The surface covered by this minibinder lay on a bacterial hexapeptide-repeat transferase, and consisted mostly of loops near the start of the chain, together with a short strand and the helical end of the sequence.

Target sequence: MSASEPPAVPLGTPAAAGPIILPHRGIWPRIASDAFIAPGAVVIGDVEIGARTSVWFGCVLRGDVHHIRIGARTNIQDGTIVHVTGGHLGTLIGDDITIGHRALLHACTLESNCFVGMGAIVMDGAVVESWAMVAAGALVTPGKRVESRSLWAGSPAARKRDLSAEDIAFFPESARKYADLADIYVEEM

Starting binder: MDENDKPPTKEELEILEKNSEKYPQIYYRAQYFYKLFKAGQKPLTPETFKKFMKKVRKLVKKLQ

Nothing was tested at the bench, so every structure and every effect on binding was a model's prediction. Each round mutated the template, the best binder so far, and was compared with it. Mutated positions always belonged to the binder.

The first round tried Q25->H + L44->F + K55->A. Q25 lay against target F36 and M189, L44 against target R30 and E48, and K55 formed a salt bridge with target E187. The resulting binder was predicted to hold the target more loosely than the template. F44 reached further, to target I31 and I49, but H25 gave up F36 and a hydrogen bond to target I37, and A55 lost the bridge. Those losses may have outweighed the ring's wider reach.

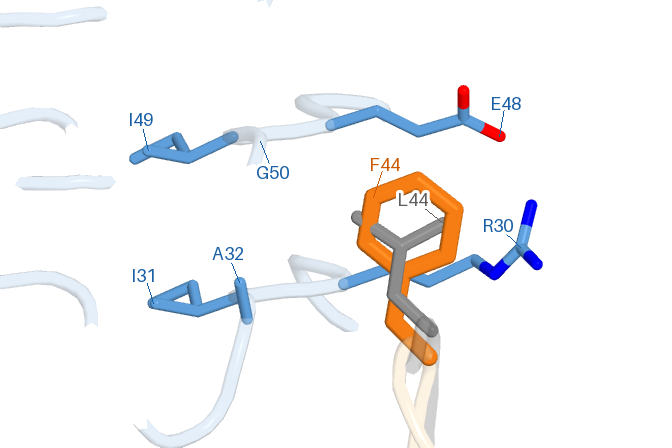
L44->F beside target R30, I31, E48 and I49, with the old side chain gray, the new one orange and target residues blue. Throughout, dashed lines are the polar contacts of just the one model drawn; the text goes by what most predictions agree on, which may be fewer bonds.

Next came K22->Q + P24->R + A39->Y. P24 rested on target A16 and M189, while K22 only grazed target E188 and A39 target W28. This variant brought a large predicted loss of affinity. No reliable pose emerged, so any cause was conjecture: tyrosine may have been too bulky beside W28, or proline may have been needed to shape the start of the binder's second helix.

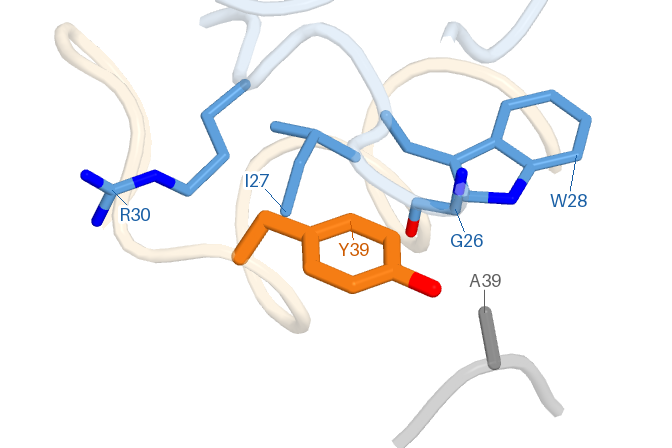
A39->Y laid onto the template's pose, near target I27, W28 and R30.

Round three tested Q25->N + R29->K. Besides its packing, Q25 hydrogen-bonded to the backbone of target I37 and M189, while R29 bonded to the backbone of target S33 and A35 and leaned on target V186. In short, binding was predicted to improve. N25 kept M189 and found a hydrogen bond to the V186 backbone, K29 kept both of arginine's bonds, and binder Y28 shifted toward target I21. The smaller side chains perhaps let the helix seat better. This became the template.

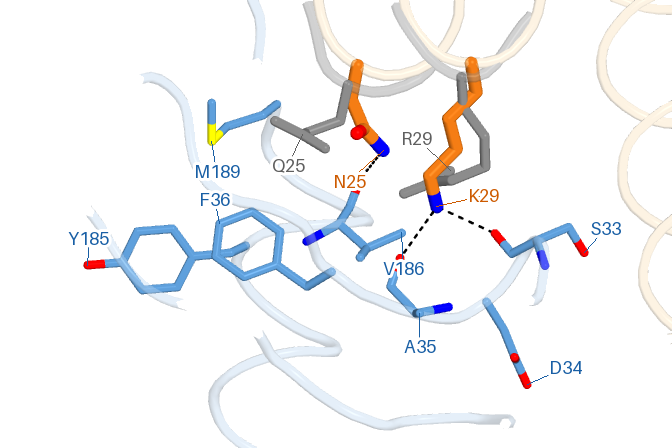
Q25->N + R29->K among target S33, A35, F36, V186 and M189.

Round four made K35->H + A39->V + T48->I. K35 lay on target W28, which A39 skimmed, and T48 hydrogen-bonded to target S33 and touched target D34. The combination was likely a major setback for binding. The model could not place it with confidence. Isoleucine lacks threonine's hydroxyl and may have suited that polar spot poorly, though either companion could have been responsible.

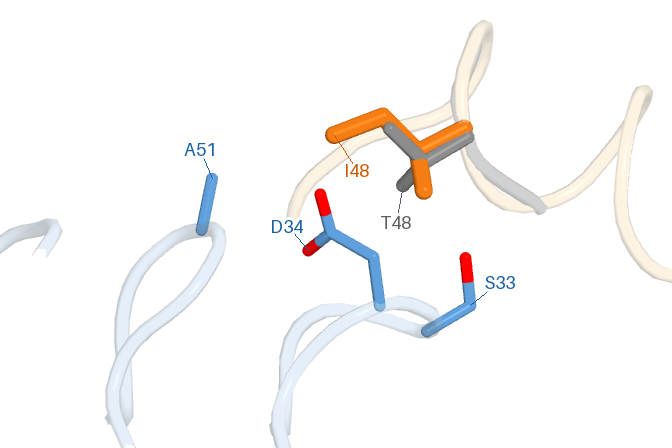
T48->I near target S33, D34 and A51.

The fifth round introduced I26->L + K29->G + Y32->R. I26 brushed target M189, K29 bonded to target S33 and A35, and Y32 nestled among target I21, P29 and I31, bonding to the backbone of the last two. Against the target, these made for a far worse predicted binder. Its pose was uncertain. Plausibly, arginine could not replace a ring offering both nonpolar surface and a hydroxyl, and glycine tends to loosen helices.

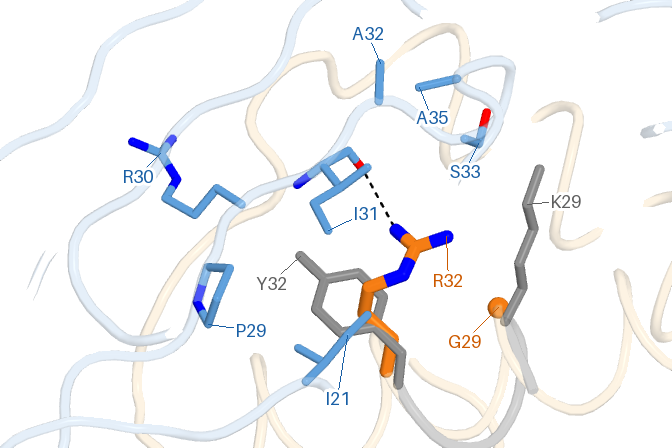
Y32->R + K29->G with target I21, P29, I31, S33 and A35.

Round six evaluated K35->N + K42->E. K35 touched target W28, and K42 bonded through its backbone to target R30. The result was modelled to bind about as tightly as the template, which stayed in place. Both contacts survived, suggesting that neither needed a positive charge. Binder K55 lost its bridge to target E187 with no evident net cost.

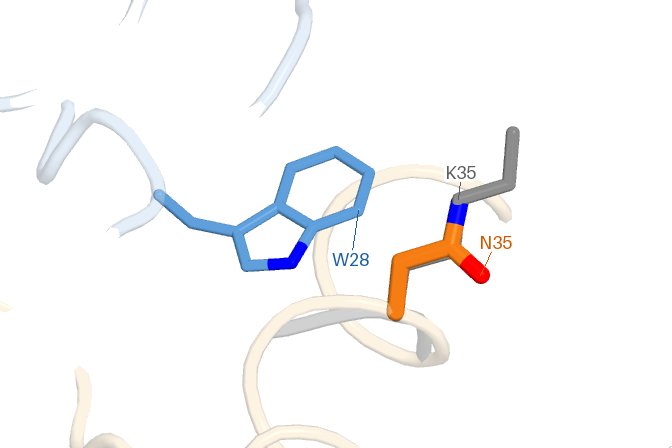
K35->N beside target W28.

Round seven brought E21->K + L36->P + F52->S. E21 met target T13, L36 lightly touched target W28 and P29, and F52 covered target S33. Predicted affinity fell steeply, and no trustworthy pose was found. Proline within a helix breaks its backbone hydrogen bonding, which made it a natural suspect, although removing the ring at 52 could also have hurt.

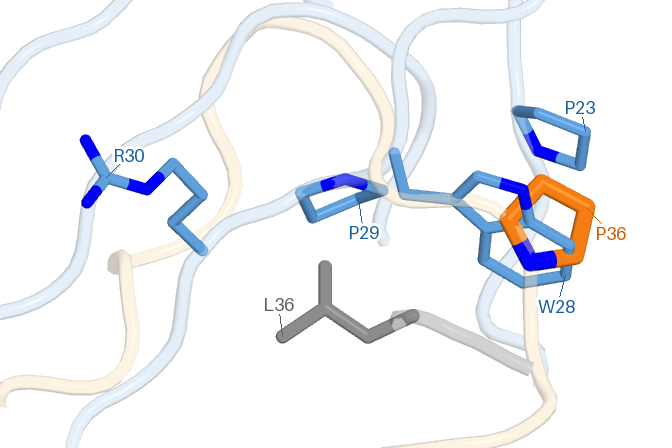
L36->P laid onto the template's pose, near target P23, W28 and P29.

In round eight the mutations were P24->M + Q31->A + K55->L. P24 sat on target M189, Q31 had no lasting target contact, and K55 paired with target E187. The verdict was much weaker predicted binding. M24 traded packing on M189 for a backbone hydrogen bond, the salt bridge vanished, and binder N25, Y28 and T48 each lost a contact. Since the bridge had seemed dispensable in round six, a disturbance from replacing proline was one plausible cause.

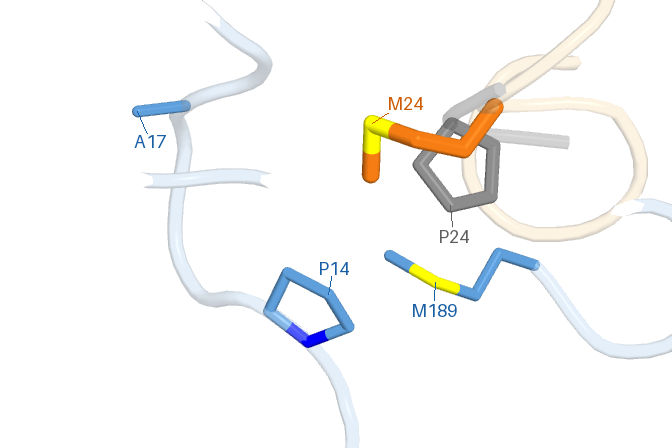
P24->M near target P14, A17 and M189.

The ninth round paired K29->Y + K42->F. K29 bonded to the backbone of target S33 and A35, and the backbone of K42 to target R30. The pair was likely a setback for affinity. Y29 packed against target I31 and S33 and bonded to target A32 and A35, and F42 kept its backbone bond, but binder N25 let go of target V186. The ring at 29 may have been too large, despite its new contacts.

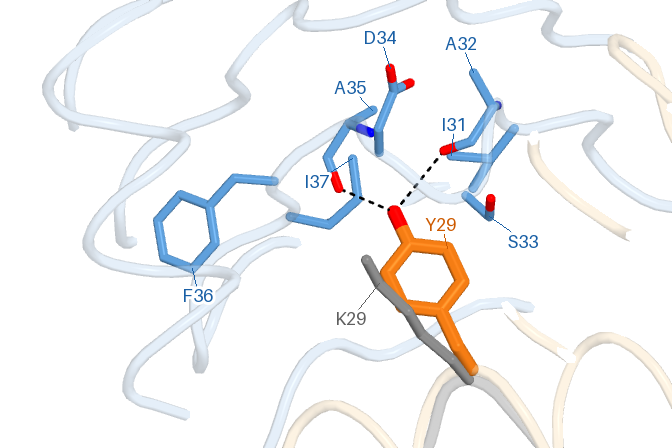
K29->Y among target I31, A32, S33 and A35.

Round ten combined P24->K + K35->R + L44->F. The outgoing residues rested, in that order, on target M189, on W28, and on R30, E48 and I49. The mutations were predicted to make a far poorer binder. Without a dependable pose, blame could not be assigned, although changes at 24 and 44 had both featured in earlier declines.

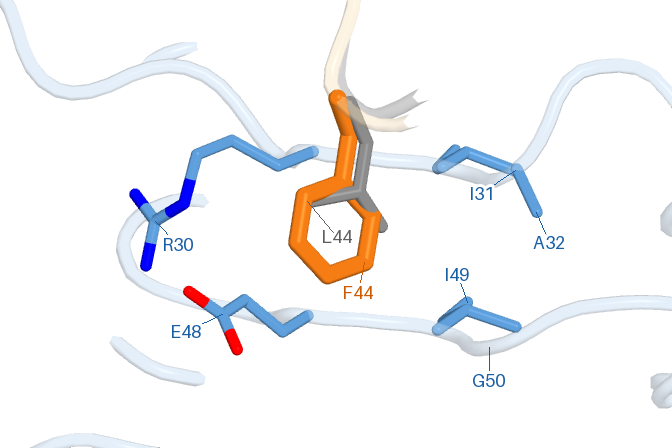
L44->F near target R30, I31, E48 and I49.

Round eleven examined E21->F + F52->Y, where E21 had touched target T13 and F52 target S33. This binder was expected to grip much more loosely than the template. F21 merely grazed target A15, and Y52 still lay on S33. Such small contact changes did not explain the drop.

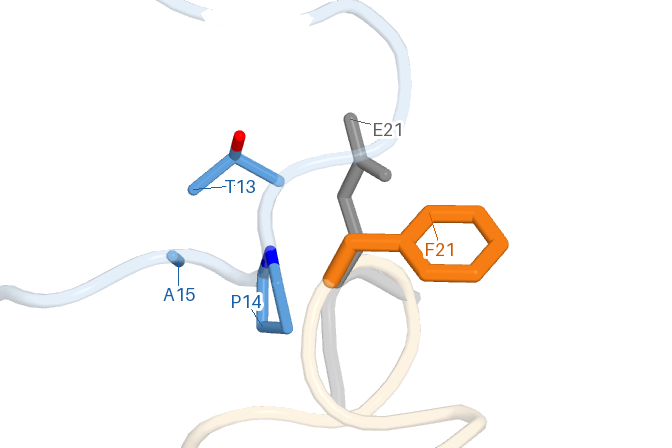
E21->F near target T13, P14 and A15.

Round twelve tried K29->M + T45->E. K29 hydrogen-bonded to target S33 and A35, whereas T45 scarcely reached target A32 and S33. The variant gave a predicted gain in affinity. M29 exchanged its hydrogen bonds for packing on S33, and binder L36 and A39 settled onto target W28. That nonpolar contact may have offset several lost hydrogen bonds and the placement of E45 near the like-charged target D34. Both mutations entered the template.

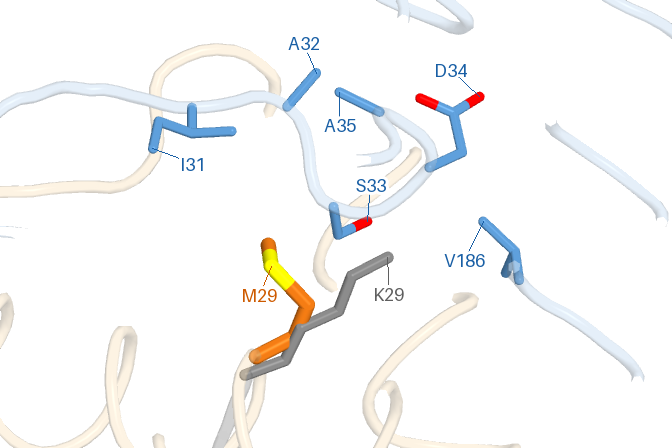
K29->M among target I31, S33, A35 and V186.

Round thirteen made P24->I + L44->Q. P24 lay against target M189, and L44 across target R30, E48 and I49. The short version was that binding likely became much worse. I24 still touched M189 and added a backbone bond, while Q44 bonded to E48 but lost I49. New hydrogen bonds apparently could not make up for proline's rigidity, leucine's nonpolar fit, or both.

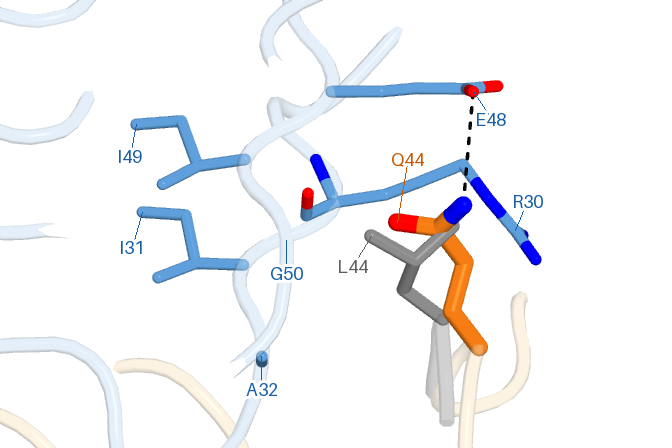
L44->Q beside target R30, E48 and I49.

Round fourteen tested N25->Q + K35->A + L44->K. N25 contacted target V186 and M189, K35 target W28, and L44 target R30, E48 and I49. The model judged this a large step back in binding. Q25 regained target F36, A35 still touched W28, and K44 formed a salt bridge with E48, while the hydrogen bond from binder Q41 moved from target W28 to G26. The contacts hardly accounted for the loss, though lysine may have been uncomfortable so near R30.

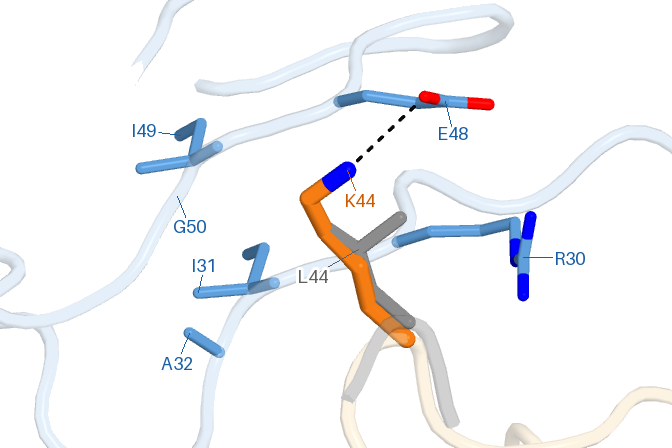
L44->K beside target R30, E48 and I49.

Round fifteen introduced E21->G + F33->Q + K42->E. By then E21 had no stable target contact, F33 lay on target S33, and K42 held target R30 through its backbone. Together they made for a better predicted binder. Q33 hydrogen-bonded to S33, E42 kept the backbone bond, G21 touched nothing, and binder L44 and E45 reached target I31 and A32. A polar partner probably suited the serine, though no mutation was isolated. All three were kept.

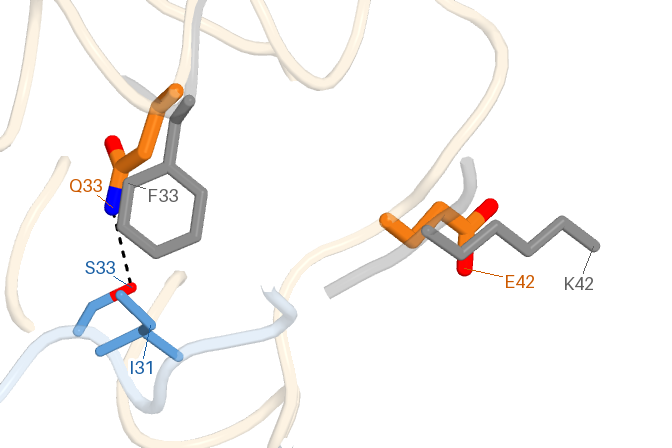
F33->Q + K42->E with target I31 and S33.

That design was the best overall, with a confidently modelled interface and far better predicted binding than the start. It carried E21->G + Q25->N + R29->M + F33->Q + K42->E + T45->E.

Final binder: MDENDKPPTKEELEILEKNSGKYPNIYYMAQYQYKLFKAGQEPLEPETFKKFMKKVRKLVKKLQ

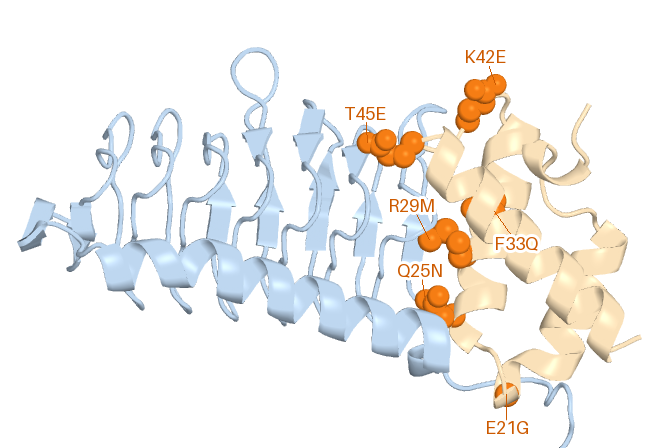
The whole final complex, with the target pale blue, the binder pale orange and side chains that differ from the start as orange spheres.

The predictions favored a binder that gripped the target's loop from W28 to D34. Aromatic Y28 and Y32 covered the target's A17 to P19 stretch and its I21, P29 and I31, while K35, L36, a small A39 and Q41 surrounded target W28. Around target S33, the favored mix was flexible, nonpolar M29, polar Q33 and T48, and aromatic F52. At the edges, rigid P24 and short, polar N25 met target M189, and aliphatic L44 spanned target R30, I31, E48 and I49. Position 42 bound through its backbone and accepted either charge.

Every variant replacing P24, L44, A39 or F52 was predicted to bind worse, as were those with glycine or tyrosine at 29, arginine at 32 or proline at 36. Because mutations always came in groups, these were cautions rather than individual verdicts. Overall, the predictions favored preserving close packing over adding hydrogen bonds or salt bridges at its expense.